# Reading the interface between a minibinder and a helicase associated domain

The starting design is an 88-residue helical minibinder that sits against the C-terminal part of its target, a helicase associated domain-containing protein from Streptomycetaceae (the sequence may be just one domain of it). All structures here are computed, and so is every verdict on whether a change helps, hurts or leaves binding alone; nothing is measured.

Target sequence: MAFRSAVSAPAAAGPEVSHAEKEQRNLATAAQFRAREGHLNVPRKHKETLALPDGTTVEVGLGLFITNSRSHCGDIPAARAARLTELGMRWA

Starting design: MSEEERRDRAFVRRMLALLEAQAGKFSPDDYRELREAIEAVPILADMPRRPRLRIAEKAFEKILRESGGPDTPEGKALAEIRDAIAAA

Predicted structure:
Amino acid sequence: MAFRSAVSAPAAAGPEVSHAEKEQRNLATAAQFRAREGHLNVPRKHKETLALPDGTTVEVGLGLFITNSRSHCGDIPAARAARLTELGMRWA
Amino acid sequence: MSEEERRDRAFVRRMLALLEAQAGKFSPDDYRELREAIEAVPILADMPRRPRLRIAEKAFEKILRESGGPDTPEGKALAEIRDAIAAA
């Protein structure tokens, strides 16, 4: 009954995407946006396309990620706050 | 350097000293996470002071929760440092 190999999808959607993986995807899109645009002033509704190692892509709600991180800046992990600051995040 | 920046640096030095004095009570991964949370306080450039301190406080709250609470030697040390951060 173990049919685990058939449940993995290239799109990386569903129950196998951990909170840690979602965090890494969010931070990767922030770095990608910064590299392209030279700043991190991301429009709230902006979605960023991220290419995964397996060749598929996912669409990440980067604008919402940035907005929520700023709005809850005392409640986010220190590693996130530090990384976004390195990328040019304006917290105030 | 502003007075607030000087107070933040002095406070962070005190918190790191407290954490280091208790270093033997934590796993290496937990110690690293707690140290990084304290060290982030002065480097989070334009974030208001209270949110910066709250980030560090939350890291201690998380690991305290995972440690089984304040009734163990590890938990007592975590709670003491968390409370010092919250009172800052």

The binder makes contact through its third helix and the loop before it. In the loop, Leu44 rests on target Ala81, and Met47 lies against target Cys73 and Trp91. Binder Asp46 forms a salt bridge with target Arg90, touches Trp91 and hydrogen bonds to its backbone.

Along helix 3, Pro51 meets target Cys73, Arg54 meets target Gly74, and Ile55 covers both along with target Ala78. Binder Lys58 lies against target Asp75 and pairs with its charge.

Each step changes the current lead, meaning the best design so far, and is compared with it.

## 1. Position 42

Leucine in place of binder Pro42 gives a predicted gain. Neither residue keeps a steady contact with the target, so the interface offers no direct explanation. Removing a proline may ease the backbone of helix 2, though that is only an inference. Leu42 is carried forward.

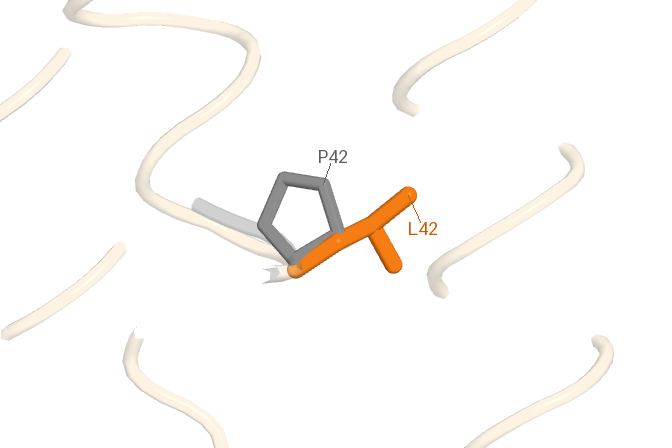
Leucine in place of Pro42, with no target residue near enough to draw; in the close-ups the old side chain is gray, the new one orange and target residues blue. Throughout, dashed lines are the polar contacts of just the one model drawn; some don't hold up in repeat predictions, and the text doesn't count them.

## 2. Position 51

With leucine in place of binder Pro51, the modelled interface deteriorates sharply. Proline sits against target Cys73 from helix 3, whereas leucine meets target Gly74 instead. A bulky, branched hydrocarbon seems to fit this spot poorly, and the lead keeps proline.

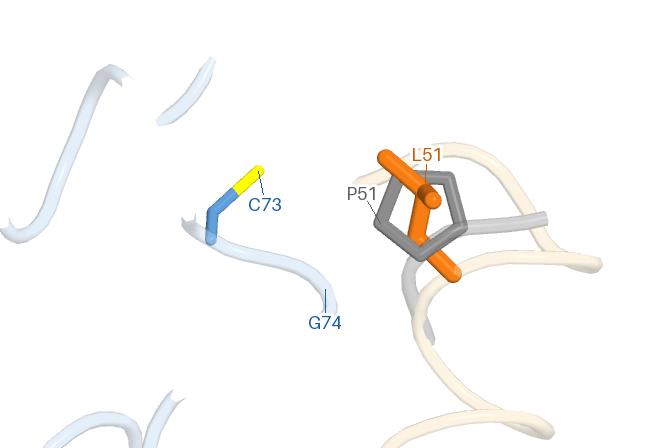
Leucine in place of Pro51, beside target Cys73 and Gly74.

## 3. Position 55

Leucine in place of binder Ile55 is predicted to weaken binding greatly. Isoleucine covers target Cys73, Gly74 and Ala78, while the variant cannot be placed on the target with confidence. The side chains are isomers, which suggests that the position of the branch matters against these small residues. Ile55 stays.

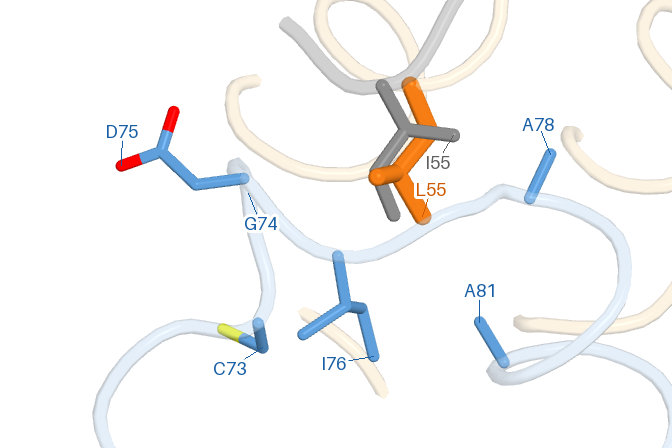
Leucine in place of Ile55, with target residues including Cys73, Gly74 and Ala78.

## 4. Position 51

Putting glutamate in place of binder Pro51 improves the modelled interface. Glutamate keeps the contact with target Cys73, extends to Gly74 and hydrogen bonds to the Gly74 backbone. Glycine leaves its backbone accessible, which plausibly suits a slender side chain with a polar tip.

Elsewhere, binder Glu36 now rests on target Ala79, and binder Arg54 gains a salt bridge with target Asp75. This variant becomes the current lead.

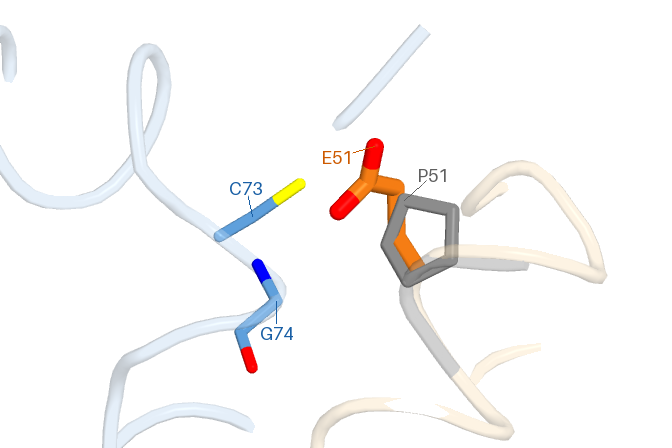
Glutamate in place of Pro51, beside target Cys73 and Gly74.

## 5. Position 54

Proline in place of binder Arg54 brings a large predicted loss. Arginine lies against target Gly74 and pairs with Asp75; with proline, no reliable binding pose emerges. Proline has no charge and lacks the backbone NH that a helix relies on, so both the ion pair and helix 3 probably suffer. The change is dropped.

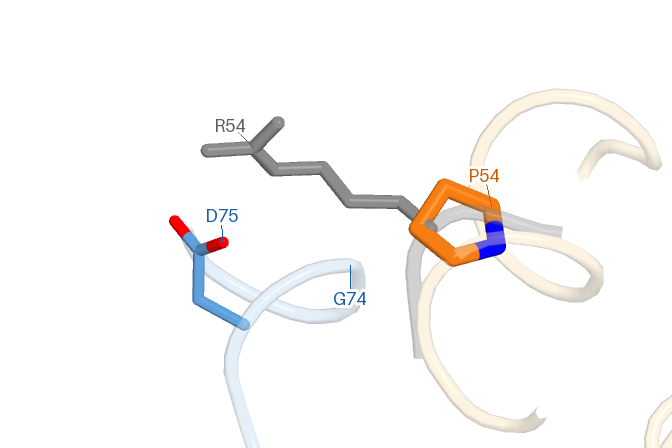
Proline in place of Arg54, with target Gly74 and Asp75.

## 6. Position 36

Aspartate in place of binder Glu36 is predicted to weaken binding. Glutamate leans on target Ala79 from helix 2, but aspartate only grazes target Ala78. The charge is unchanged, so the missing methylene is the likely issue: less hydrocarbon is available to meet the alanines. The lead keeps Glu36.

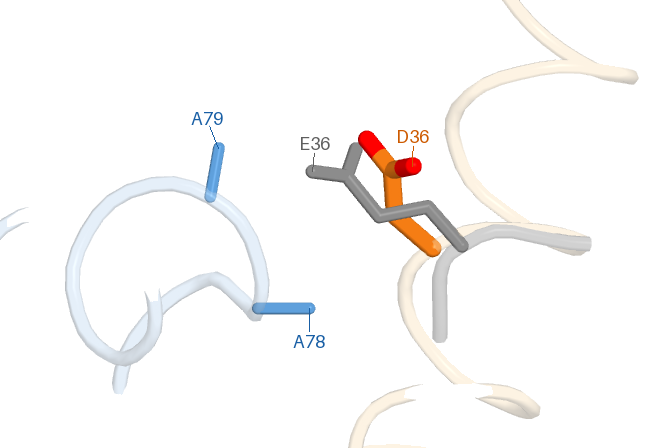
Aspartate in place of Glu36, near target Ala78 and Ala79.

## 7. Positions 22, 51 and 61

The binder takes histidine in place of Gln22, leucine in place of Glu51 and aspartate in place of Glu61, and the modelled interface deteriorates badly. Positions 22 and 61 have no lasting target contact before or after. Leu51 still touches target Gly74 but gives up the backbone hydrogen bond and Cys73, and binder Glu36 loses target Ala79.

Step 2 makes leucine the natural suspect, although this combination cannot clear the other changes. None is kept.

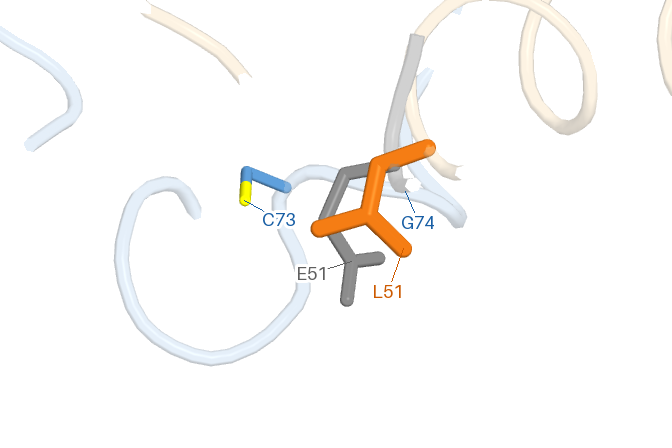
Leucine in place of Glu51, beside target Cys73 and Gly74.

## 8. Positions 24, 29 and 78

Aspartate in place of Gly24, glutamate in place of Asp29 and alanine in place of Leu78 together yield a predicted gain for the binder. They lie in its helices 1, 2 and 4, and none of the old or new residues touches the target steadily. The contacts leave the result unexplained, and no single change can be credited. All three join the current lead.

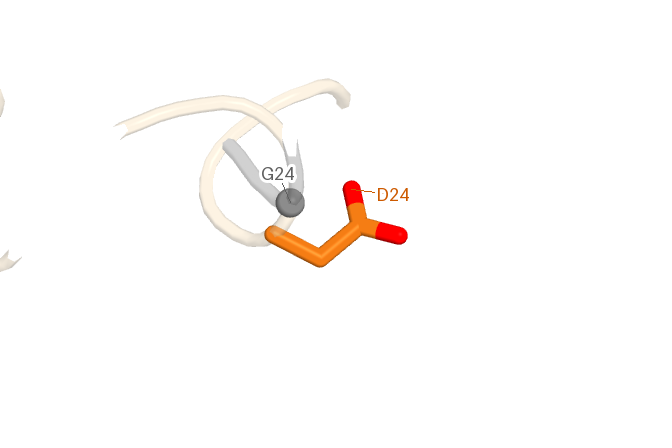
Aspartate in place of Gly24, with no target residue close enough to draw.

## 9. Position 36

Leucine in place of binder Glu36 is predicted to strengthen binding. Where glutamate rests only on target Ala79, leucine spans Ala78 and Ala79. Alanine methyl groups offer nothing to a charge, so a nonpolar partner probably suits them better, in keeping with the aspartate result. Leu36 is carried forward.

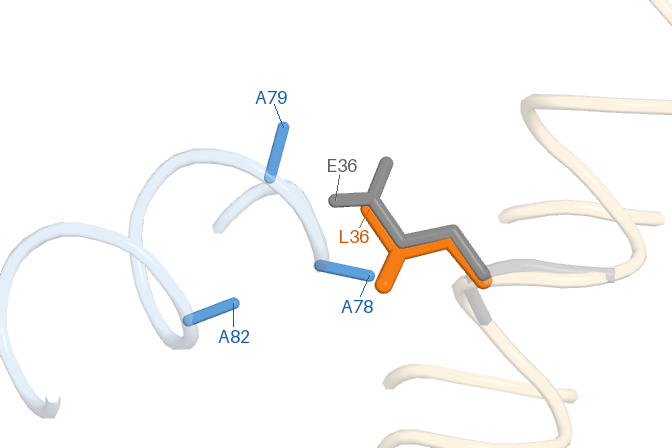
Leucine in place of Glu36, facing target Ala78, Ala79 and Ala82.

## 10. Positions 36, 51 and 55

A large predicted loss follows when the binder has glutamate in place of Leu36, aspartate in place of Glu51 and histidine in place of Ile55. The old residues cover target Cys73, Gly74, Ala78 and Ala79, while the variant's placement is too uncertain to assign contacts.

Position 36 reverses the previous gain, aspartate may be too short to reach the target Gly74 backbone, and histidine brings a polar ring to a largely nonpolar spot. Their shares cannot be separated, and the lead stands.

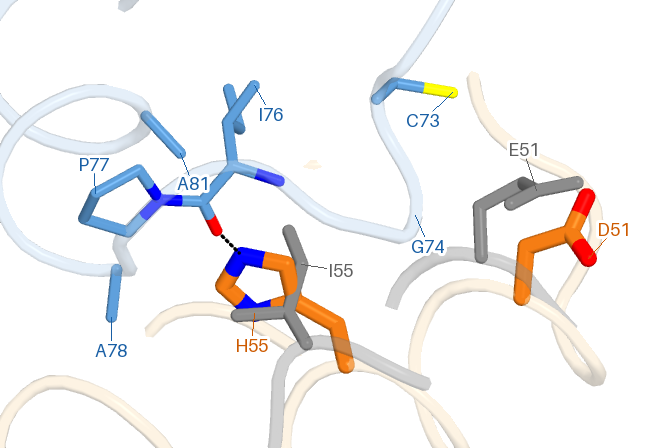
Histidine in place of Ile55 and aspartate in place of Glu51, with target residues including Cys73, Gly74 and Ala78.

## 11. Positions 43, 46 and 58

Threonine in place of Ile43, tryptophan in place of Asp46 and histidine in place of Lys58 are together predicted to weaken the binder's hold severely. No trustworthy pose results. In the lead, Ile43 only brushes target Thr85, but Asp46 and Lys58 form salt bridges with target Arg90 and Asp75.

Tryptophan is uncharged and histidine mostly so, making the loss of charge pairing a plausible cause, though no change is isolated. The set is discarded.

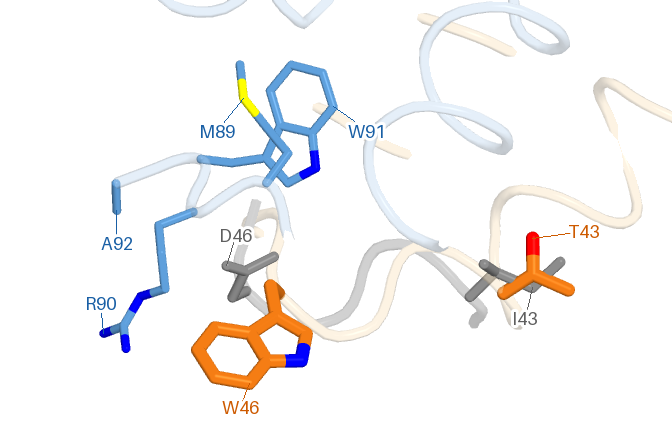
Tryptophan in place of Asp46 and threonine in place of Ile43, with target Met89, Arg90, Trp91 and Ala92.

## 12. Position 47

The modelled interface deteriorates greatly with leucine in place of binder Met47. Methionine reaches from the loop to target Cys73 and Trp91, whereas the leucine variant has no dependable pose. Both are hydrophobic, so methionine's longer, unbranched chain may be what fits here, perhaps helped by its sulfur near the aromatic ring. Met47 remains.

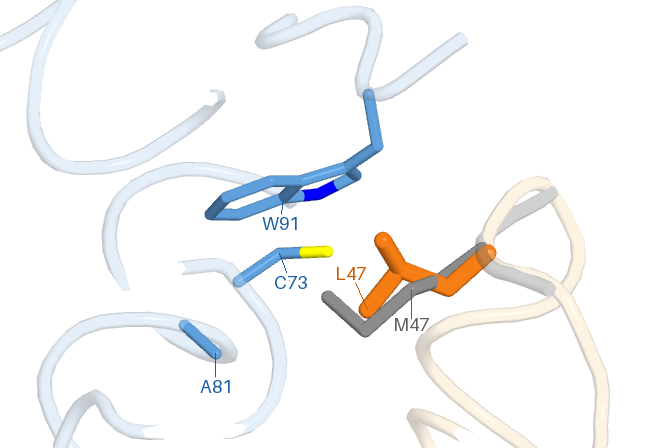
Leucine in place of Met47, with target Cys73, Ala81 and Trp91.

## 13. Positions 44, 54 and 58

Giving the binder threonine in place of Leu44, threonine in place of Arg54 and leucine in place of Lys58 produces a steep predicted loss. How this variant sits is uncertain. It removes the leucine covering target Ala81 and both positive charges paired with target Asp75. Any of these could matter, and the lead is unchanged.

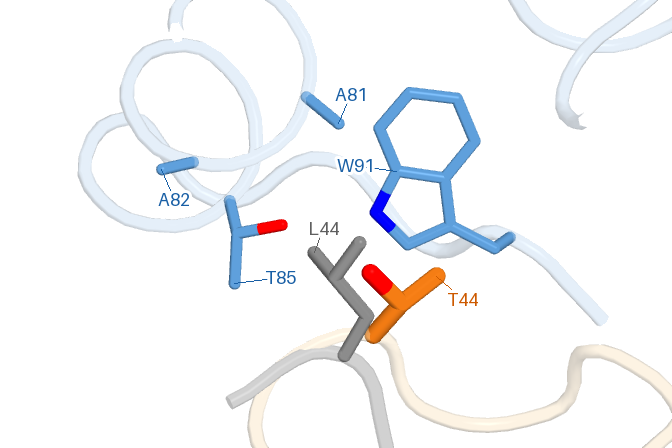
Threonine in place of Leu44, with the variant laid onto the earlier design's pose near target Ala81, Ala82, Thr85 and Trp91.

## 14. Position 46

Tyrosine in place of binder Asp46 is predicted to weaken binding substantially. The salt bridge to target Arg90 and the hydrogen bond to the Trp91 backbone disappear, and tyrosine hardly meets Trp91. Despite the neighbouring aromatic ring, this site appears to favor a compact carboxylate, which also fits the tryptophan variant in step 11. Asp46 is retained.

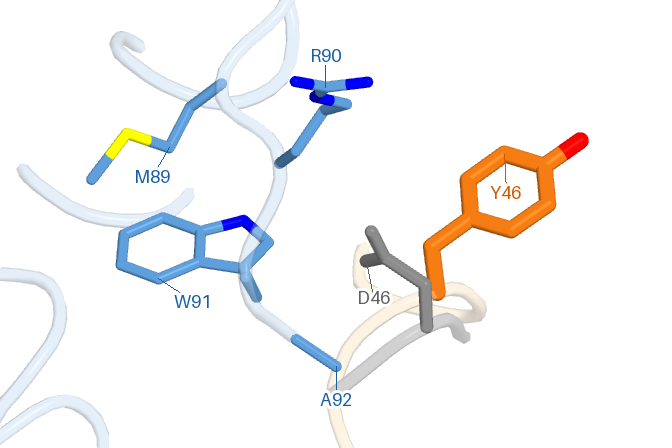
Tyrosine in place of Asp46, with target Met89, Arg90, Trp91 and Ala92.

## 15. Position 37

Methionine in place of binder Ala37 causes a large predicted loss. Alanine makes only glancing contact with target Ala78, and the methionine variant finds no convincing pose. There may simply be no room for a long side chain on this part of helix 2. Alanine stays.

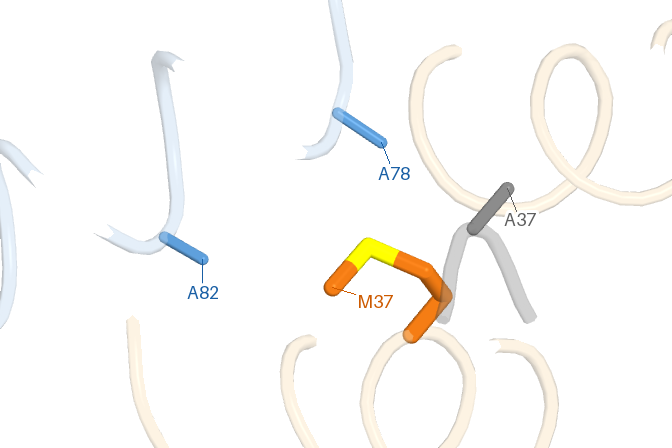
Methionine in place of Ala37, near target Ala78 and Ala82.

## 16. Position 36

With asparagine in place of binder Leu36, the modelled interface deteriorates. Leucine's contacts with target Ala78 and Ala79 give way to no stable contact at all. Asparagine resembles leucine in shape but is polar, so, taken with aspartate and glutamate, it suggests that nonpolar surface is what counts here. The lead keeps Leu36.

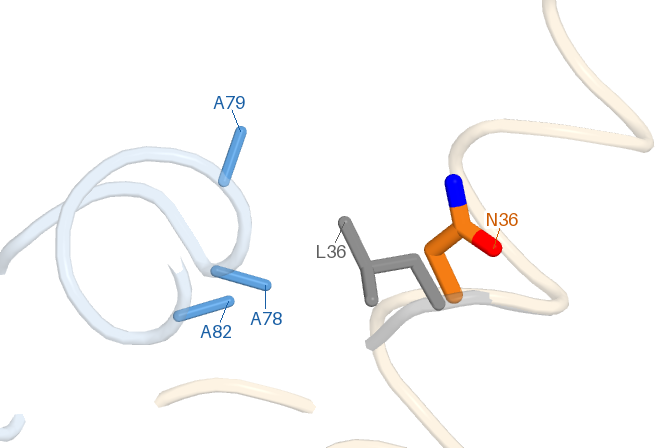
Asparagine in place of Leu36, near target Ala78, Ala79 and Ala82.

## 17. Positions 44, 51 and 54

Arginine in place of Leu44, serine in place of Glu51 and lysine in place of Arg54 add up to a heavy predicted loss for the binder. Arg44 does not keep the contact with target Ala81. Ser51 still touches target Cys73 but loses Gly74 and its hydrogen bond, and binder Leu36 comes away from target Ala78 and Ala79.

Lys54 preserves both the contact with target Gly74 and the salt bridge to Asp75. That points toward the other changes without proving lysine harmless. None is adopted.

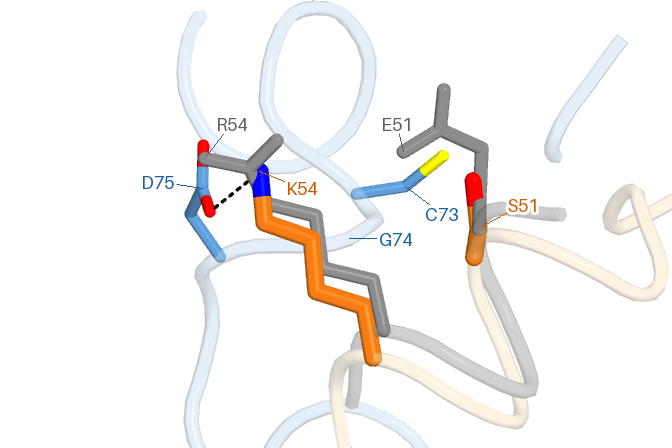
Serine in place of Glu51 and lysine in place of Arg54, with target Cys73, Gly74 and Asp75.

## 18. Position 55

Leucine in place of binder Ile55, now on the current lead, again makes the modelled interface deteriorate sharply. This time the contacts can be read: Leu55 touches target Gly74 and Ala78 and forms a backbone-to-backbone hydrogen bond with Gly74, but loses Cys73. Binder Leu44 picks up target Thr85, while binder Asp46 loses its salt bridge to target Arg90.

The altered branching seems to shift how the binder sits, and the new contacts do not compensate. Ile55 stays.

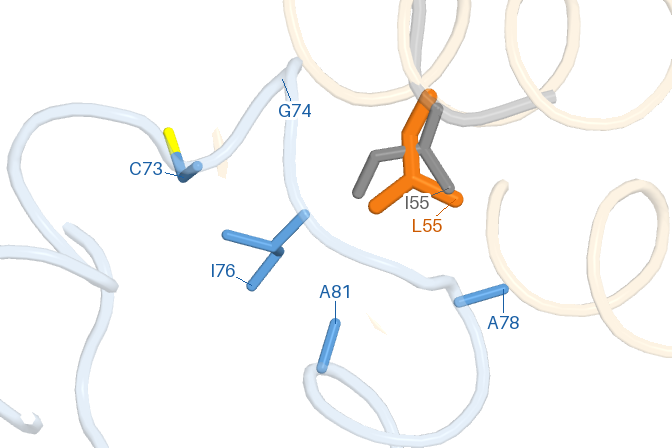
Leucine in place of Ile55, with target Cys73, Gly74, Ile76, Ala78 and Ala81.

## The resulting design

The best design overall is the lead from step 9, with Asp24, Glu29, Leu36, Leu42, Glu51 and Ala78 as its differences from the start. It is predicted to bind far better than the starting design, and its interface is modelled with confidence.

Final design: MSEEERRDRAFVRRMLALLEAQADKFSPEDYRELRLAIEAVLILADMPRRERLRIAEKAFEKILRESGGPDTPEGKAAAEIRDAIAAA

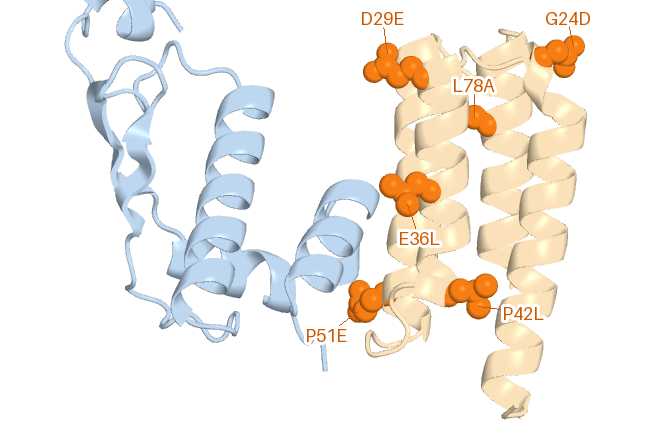
The whole final complex, with the target pale blue, the binder pale orange and side chains that differ from the start as orange spheres.

## What this target wants from a binder

The predictions favor closely fitting nonpolar side chains over the target's small residues: leucine at binder position 36 for Ala78 and Ala79, and isoleucine at 55 for Cys73, Gly74 and Ala78. Methionine at 47 suits target Cys73 and Trp91. Leucine at 44 covers target Ala81, although it is only ever replaced alongside other changes.

Around these, the models favor well-placed polar groups: aspartate at binder position 46 for target Arg90 and the Trp91 backbone, and glutamate at 51 for the target Gly74 backbone. Positive residues at 54 and 58 pair with target Asp75, though no step isolates the value of their charge.

The predictions argue against polar residues at binder position 36, bulk at 37, aromatic rings at 46 and proline at 54. They also disfavor leucine at 47, 51 and 55, where hydrophobicity appears to be no substitute for the right shape.